# Mutating a nanobody against an antitoxin domain

The starting design is a 125-residue nanobody that rests two of its loops against a helical surface. Its target is an antitoxin Xre/MbcA/ParS-like toxin-binding domain-containing protein from Piscinibacter gummiphilus.

Target sequence: MLAQWSRPIILSKIDDRNERMTMRRRMMREIADLAYQLEADRLKAKRWLAGRQLPDFGHRTIVEVVCEGDGEQVLRQLEKHQRLI

Starting nanobody: EVQLVESGGGLVEAGGSLRLSCVASGLTFRYYNMAWFRQVPGQEREFVSHISSDGGSTYYADSVKGRFTISRDNAKNAMYLQMNELKPDDTAVYYCAAQLPFDDDVYSEDDYLFWGQGTQVTVSS

Predicted complex (target, then binder):
């Protein structure tokens, strides 16, 4: 009885975490792919992905923004401006 | 600026042990997967070991399984490689490297964005 109640709650929390991780993984990949398309200099693109502190995102880096769940907003700005922000 | 700094290399007799450290700065370390690669002059870099950002998954090259143990301490921004039962074939420059989060390809060096300058490990017979 108690194990049955605990398992659904634990599984639900794991499922929610897995869904968020899957979305963040996809978002990281999409942002990186677009950055490489927009910036022919691979070193410059890598520096942007890992080190650029974005003013409109509280000076967080891309990795921080994506890991904190806000990557879609970055992707939309890249798509809108068609340049690294 | 991101920096990865390896230390702990040196000269050791076969059968001995060394512990390598990699200290990171300029990145939010806990978000990155980390790995060790090694290189003998004139050869391609060879994958050694990988650890996920939370430490929950580890991978090893077959040549080091059972002898090397990777670990990390996210509070110290550090990753480690405990190398036991060292062989002359383990002689190389060892590099730490940082991989974007959520990348599933642990073996390809092309997916690692940041690299240290390397630390020499020499195993004498």
């Amino acid at each position: 009885m108690l194990a049955q109640w605990s398992r659904p709650i634990i599984l639900s929390k794991i499922d929610d975490r897995n869904e968020r991780m899957t979305m963040r993984r996809r978002m990281m990949r999409e942002i990186a792919d677009l950055a490489y398309q927009l910036e022919a200099d691979r070193l410059k693109a890598k520096r942007w992905l890992a080190g650029r502190q974005l003013p409109d995102f509280g000076h967080r880096t891309i990795v921080e923004v994506v890991c904190e769940g806000d990557g879609e907003q970055v992707l939309r700005q890249l798509e809108k401006h068609q340049r690294l922000i | 600026e991101v920096q990865l700094v390896e230390s702990g290399g040196g000269l050791v007799e076969a059968g001995g042990s060394l512990r390598l450290s990699c200290v990171a700065s300029g990145l939010t370390f806990r978000y990155y997967n980390m790995a060790w690669f090694r290189q003998v002059p004139g050869q391609e870099r060879e994958f050694v070991s990988h650890i996920s950002s939370d430490g929950g998954s580890t991978y090893y090259a077959d040549s080091v399984k059972g002898r090397f143990t990777i670990s990390r301490d996210n509070a110290k921004n550090a990753m480690y490689l405990q190398m036991n039962e060292l062989k002359p074939d383990d002689t190389a420059v060892y590099y730490c490297a940082a991989q974007l989060p959520f990348d599933d390809d642990v073996y390809s060096e092309d997916d690692y964005l940041f690299w240290g300058q390397g630390t020499q490990v020499t195993v004498s017979s």

Residues are numbered sequentially along each chain, with no antibody numbering scheme. In the binder's CDR1, Thr28, Tyr31 and Tyr32 meet a patch formed by the target's Val63, Glu64, Cys67 and Glu68. In CDR3, Pro101 shares that patch, while Phe102 and Asp104 reach the target helix carrying Arg25 and Met28. The binder's Leu113 and Phe114 lie against the target's Lys46 and Ala50, respectively.

Every structure here is generated by a model, and every binding effect is predicted from those structures rather than measured. Each round mutates the best binder so far, the incumbent, and is compared with it.

## Round 1: Asp104 to Trp, Leu113 to Asp

Asp104 forms a salt bridge with the target's Arg25, and Leu113 leans on its Lys46. With both mutated, predicted affinity decreases. The variant has no reliable pose to inspect. Losing a charge pair and a nonpolar contact could each matter, but this round cannot separate them.

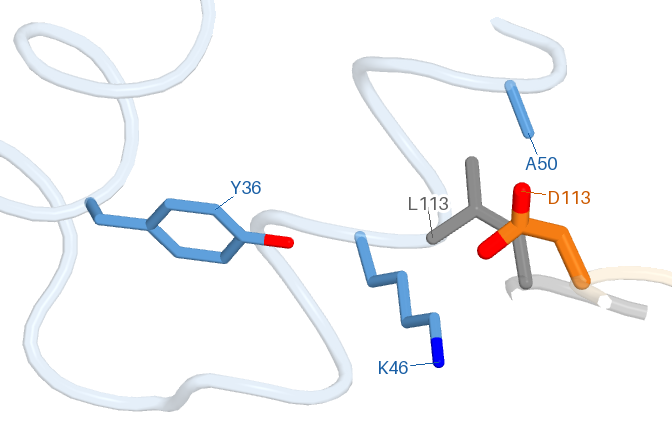
Leu113 to Asp near the target's Tyr36, Lys46 and Ala50, with the old side chain in gray, the new one in orange and target residues in blue. The close-ups each come from a single predicted structure, whose polar contacts are dashed; the text counts only contacts that most of the models share.

## Round 2: Tyr31 to Glu

Tyr31 lies across the target's Val63, Glu64 and Cys67 and hydrogen-bonds to Glu68. The mutation is predicted to be strongly deleterious, and the model cannot place the binder with confidence. Glutamate removes the ring and would bring a negative charge toward two acidic target residues, a likely mismatch.

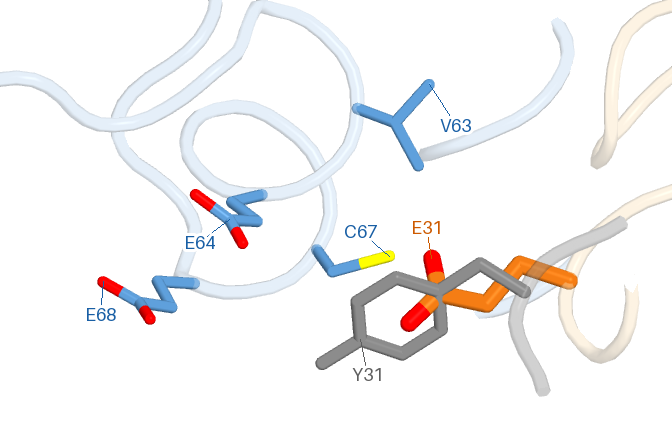
Tyr31 to Glu beside the target's Val63, Glu64, Cys67 and Glu68.

## Round 3: Asp104 to Val

This time Asp104, the partner of the target's Arg25, changes alone. The variant scores below the incumbent. Valine only grazes Arg25 and has no charge to pair with it, which suggests that the salt bridge is useful.

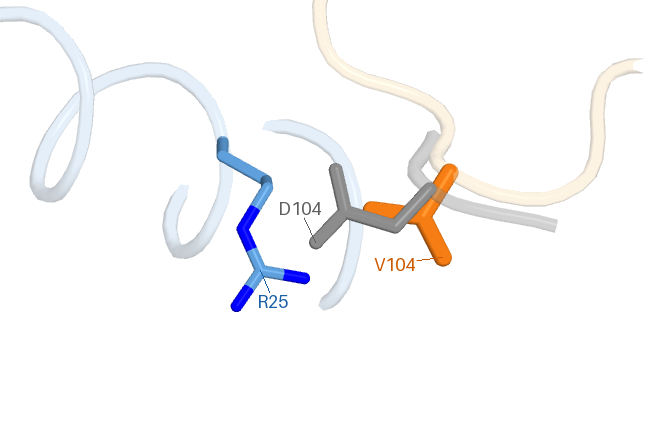
Asp104 to Val next to the target's Arg25.

## Round 4: Asp110 to Ser, Leu113 to His

Asp110 just brushes the target's Lys46, while Leu113 rests against it. Together the mutations are predicted to diminish binding. No dependable pose emerges, so contacts cannot explain the result, and the starting design remains the incumbent.

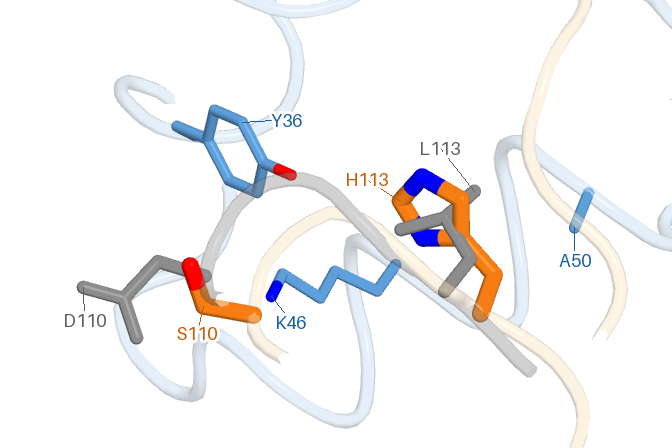
Asp110 to Ser and Leu113 to His, with the target's Tyr36, Lys46 and Ala50.

## Round 5: Phe102 to Ile

Phe102 has a broad footprint, covering the target's Met21, Arg24, Arg25, Met28 and Cys67. Predicted affinity increases with isoleucine, and this variant becomes the incumbent.

Ile102 sits against the target's Met28 and Arg29, with a backbone hydrogen bond to Arg29. Elsewhere, the binder's Tyr31 gains packing with the target's Glu68, and Leu100 reaches the target's Ala50. The smaller side chain may let the loops settle differently while keeping a hydrophobic contact with Met28.

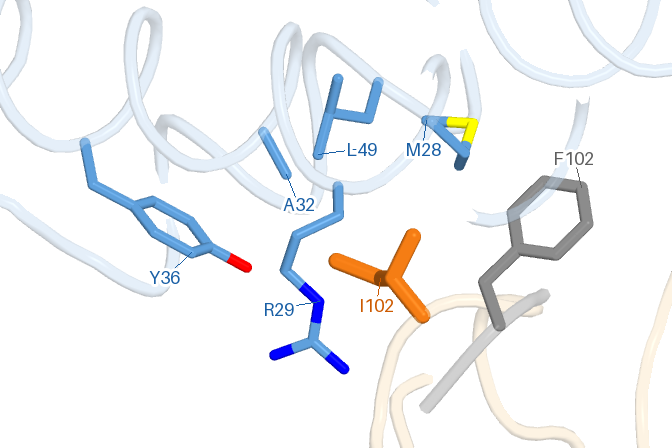
Phe102 to Ile, with the old binder laid onto the new pose, among the target's Met28, Arg29, Ala32, Tyr36 and Leu49.

## Round 6: Tyr32 to Leu, Asp104 to Tyr

Tyr32 contacts the target's Val63, and Asp104 now pairs with its Arg29. The double mutant scores far below the incumbent, and its placement is uncertain. Removing the salt bridge probably contributes, given round 3, but the cost of replacing Tyr32 is unknown.

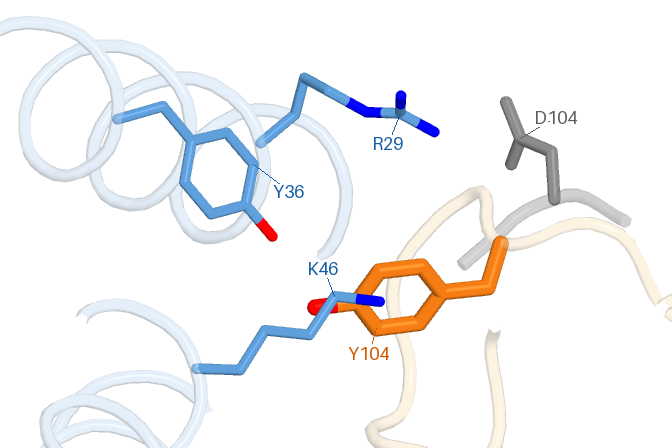
Asp104 to Tyr, with the variant laid onto the earlier design's pose, near the target's Arg29, Tyr36 and Lys46.

## Round 7: Leu113 to Gln

In the incumbent, Leu113 nestles against the target's Lys46 and Arg47. Glutamine is predicted to be deleterious.

Gln113 contacts the target's Ala50 instead. Lys46 loses both its packing with the binder's Leu100 and its salt bridge with the binder's Asp111, and Thr28 no longer packs against the target's Glu64. Lysine and arginine have long hydrocarbon stems beneath their charged tips, and these probably suit a nonpolar neighbor better than an amide.

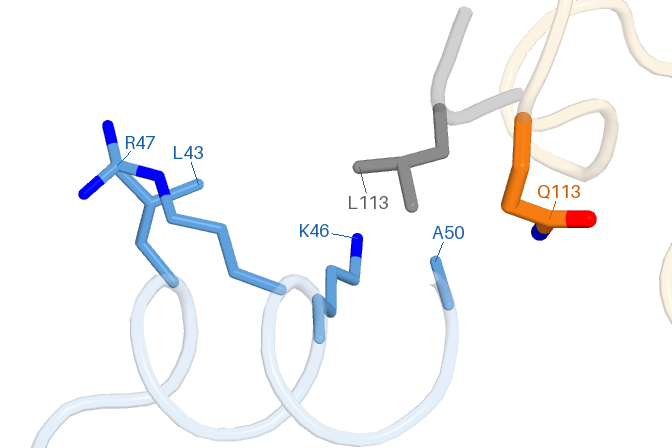
Leu113 to Gln beside the target's Leu43, Lys46, Arg47 and Ala50.

## Round 8: Leu100 to Tyr, Ile102 to Leu

Leu100 touches the target's Lys46, Leu49 and Ala50, while Ile102 holds its Met28 and Arg29. Predicted affinity decreases sharply.

The binder shifts, putting Tyr100 against the target's Met28, Lys46, Leu49 and Val63, and Leu102 against Arg25, Met28 and Arg29. In CDR1, Thr28 loses packing with the target's Glu64, as does Tyr31 with Val63. The bulkier tyrosine may be displacing the binder, though either mutation could contribute.

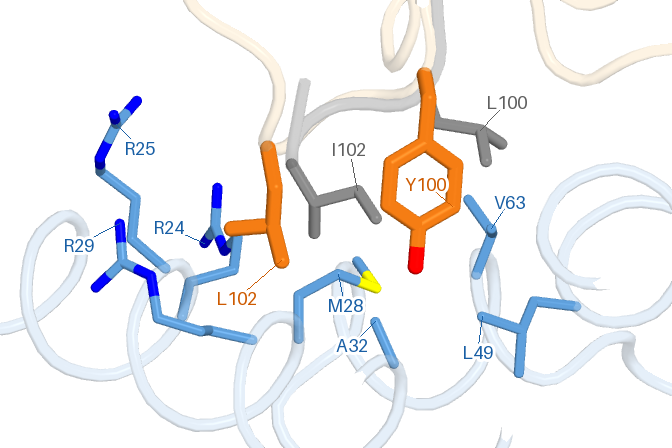
Leu100 to Tyr and Ile102 to Leu, with the target's Arg24, Arg25, Met28, Arg29, Ala32, Leu49 and Val63.

## Round 9: Arg30 to Tyr, Ile102 to Gln

The binder's Arg30 makes only glancing contact with the target's Glu68, and Ile102 lies on its Met28 and Arg29. This pair is predicted to diminish binding greatly.

Tyr30 finds no lasting partner, while Gln102 touches the target's Met28, Arg29 and Ala32. Both packing contacts gained elsewhere in round 5 disappear, along with Thr28's packing against the target's Glu64. A polar group beside methionine may be costly, as may losing a positive charge near the acidic patch.

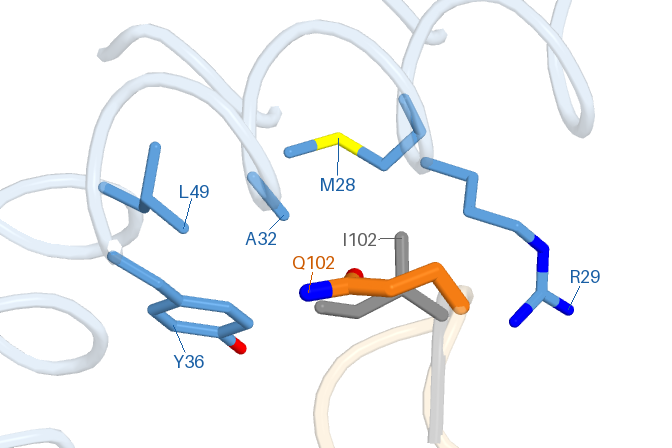
Ile102 to Gln among the target's Met28, Arg29, Ala32, Tyr36 and Leu49.

## Round 10: Tyr31 to Phe

Tyr31 covers the target's Val63, Glu64, Cys67 and Glu68, hydrogen-bonding to the last. Without its hydroxyl, the design scores below the incumbent. Phe31 keeps the same packing partners but loses the hydrogen bond, so that bond appears to add something the ring cannot supply.

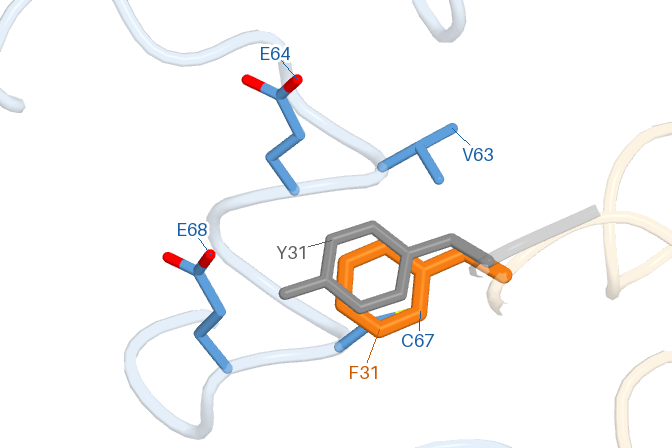
Tyr31 to Phe against the target's Val63, Glu64, Cys67 and Glu68.

## Round 11: Leu100 to Tyr

Here Leu100, which contacts the target's Lys46, Leu49 and Ala50, is the only residue changed. The mutation is predicted to be highly deleterious.

Tyr100 keeps Lys46 and Leu49 but trades Ala50 for the target's Met28, and the neighboring Pro101 comes off the target's Val63. The ring is probably too bulky for this spot. It could account for the drop in round 8 without any help from Leu102.

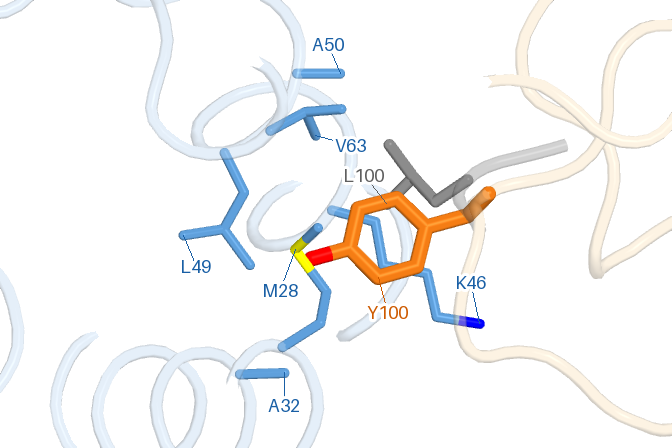
Leu100 to Tyr, with the target's Met28, Ala32, Lys46, Leu49, Ala50 and Val63.

## Round 12: Leu100 to Ile, Leu113 to Val

Both leucines touch the target's Lys46, with Leu100 also meeting Leu49 and Ala50, and Leu113 meeting Arg47. The pair is predicted to boost binding, and both mutations are carried forward.

Ile100 now bridges the target's Lys46 and Val63, although Tyr31 loses its own contact with Val63. Val113 retains Lys46 and Arg47. Compact, beta-branched side chains may fit this surface more neatly, but neither mutation can be credited individually.

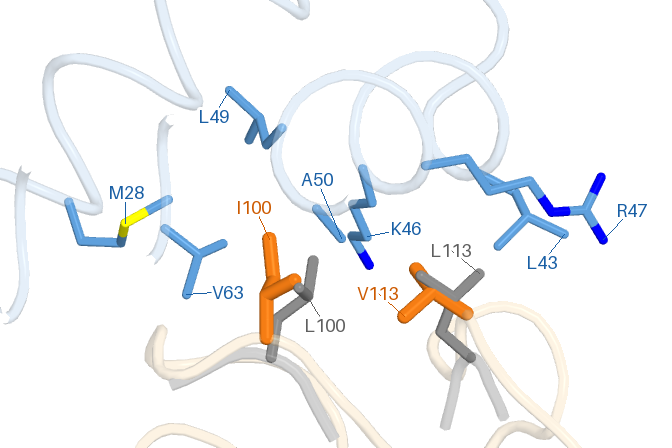
Leu100 to Ile and Leu113 to Val, with the target's Met28, Leu43, Lys46, Arg47, Leu49, Ala50 and Val63.

## Round 13: Leu27 to Phe, Ile102 to Phe

The binder's Leu27 has no persistent contact with the target, and Ile102 rests on the target's Met28 and Arg29. The variant scores above the incumbent and replaces it.

Phe27 also makes no consistent contact, while the restored Phe102 covers the target's Arg24, Arg25 and Met28. The binder's Asp104 switches from Arg29 back to Arg25, Asp103 gains a salt bridge with the target's Lys46, and Pro101 gains contact with its Cys67.

This undoes round 5's mutation in a different background. The preference at 102 may depend on positions 100 and 113, or Phe27 may help indirectly by shaping CDR1.

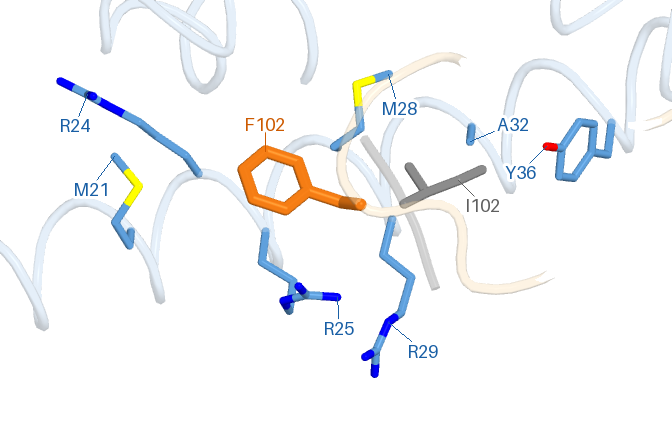
Ile102 to Phe among the target's Met21, Arg24, Arg25, Met28, Arg29, Ala32 and Tyr36.

## Round 14: Phe114 to Val

Phe114 leans on the target's Ala50. The mutation is predicted to be neutral, and the incumbent stays.

Val114 has no stable contact, and Ile100 loses the target's Lys46, but the binder's Tyr32 gains a hydrogen bond to the backbone of Ala50. These changes may cancel, or the original ring may contribute little.

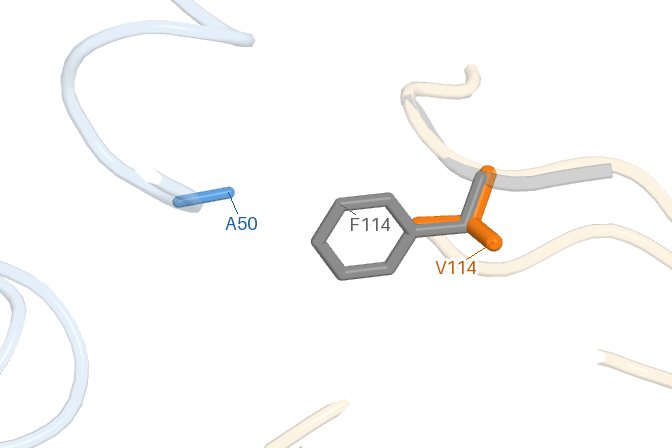
Phe114 to Val near the target's Ala50.

## Round 15: Ile100 to Leu, Pro101 to Gly

Ile100 spans the target's Lys46 and Val63, and Pro101 sits on Val63 and Cys67. Predicted affinity decreases steeply.

The binder moves, leaving Leu100 on the target's Lys46 and Leu49 and Gly101 without a regular partner. Phe102 trades the target's Arg24 and Arg25 for Ala32, and Asp104 swings to Arg29. Since earlier incumbents carried Leu100, glycine is the likelier cause, though it is not tested alone. It removes both proline's packing surface and its backbone rigidity.

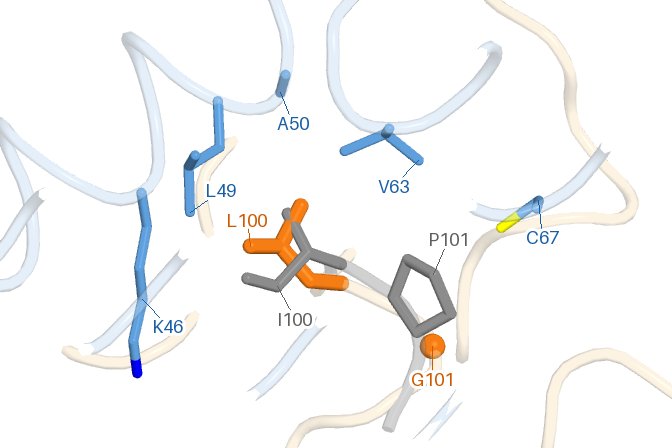
Ile100 to Leu and Pro101 to Gly, with the target's Lys46, Leu49, Ala50, Val63 and Cys67.

## Round 16: Phe102 to Ala

Phe102 spreads over the target's Arg24, Arg25 and Met28. Trimming it to alanine is predicted to diminish binding.

Ala102 reaches only Met28, and Pro101 exchanges the target's Cys67 for Met28. Asp104 loses its salt bridge to Arg25, and Val113 loses contact with the target's Ala50. A methyl group seems too small to hold the loop as phenylalanine or isoleucine can.

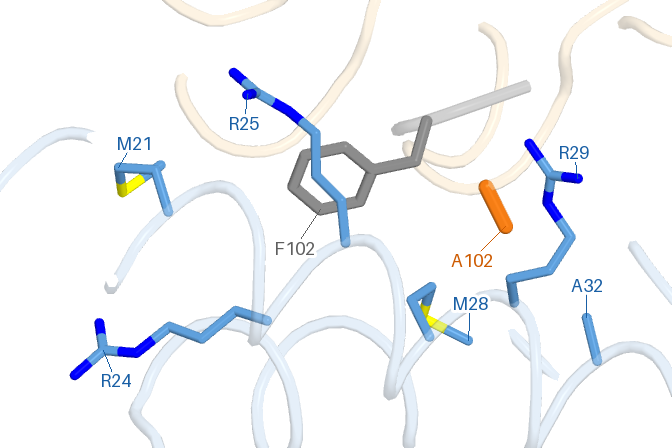
Phe102 to Ala beside the target's Met21, Arg24, Arg25, Met28, Arg29 and Ala32.

## The final design and what the target wants

The best design overall comes from round 13. It carries Leu27 to Phe, Leu100 to Ile and Leu113 to Val, scores far above the start, and has a confidently modeled interface.

Final nanobody: EVQLVESGGGLVEAGGSLRLSCVASGFTFRYYNMAWFRQVPGQEREFVSHISSDGGSTYYADSVKGRFTISRDNAKNAMYLQMNELKPDDTAVYYCAAQIPFDDDVYSEDDYVFWGQGTQVTVSS

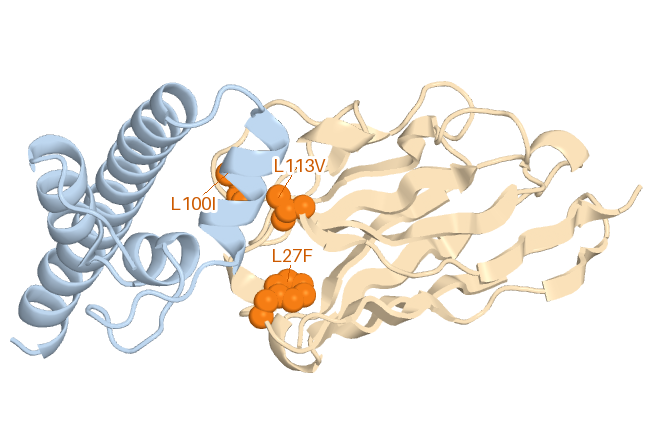
The final complex, with the target in pale blue, the binder in pale orange and side chains that differ from the start as orange spheres.

At the target's Val63 to Glu68 patch, the predictions favor tyrosine at binder position 31, with a ring for packing and a hydroxyl for Glu68. The binder's Thr28 adds a hydrogen bond to Glu64, while Tyr32 and Pro101 cover Val63.

In CDR3, they favor nonpolar side chains of the right size: an aliphatic residue at 100, a substantial hydrophobic one at 102 against the target's Met28, and a compact one at 113 against Lys46 and Arg47. Acidic residues complement these basic helices. Asp104 pairs with the target's Arg25, and Asp103 and Asp111 with Lys46, although only Asp104 is tested by mutation. Position 114 appears more forgiving.

The predictions argue against glutamate or phenylalanine at 31, tyrosine at 100, alanine at 102, removing the charge at 104, and polar residues at 113. On less direct evidence, they also discourage replacing the binder's Pro101 with glycine.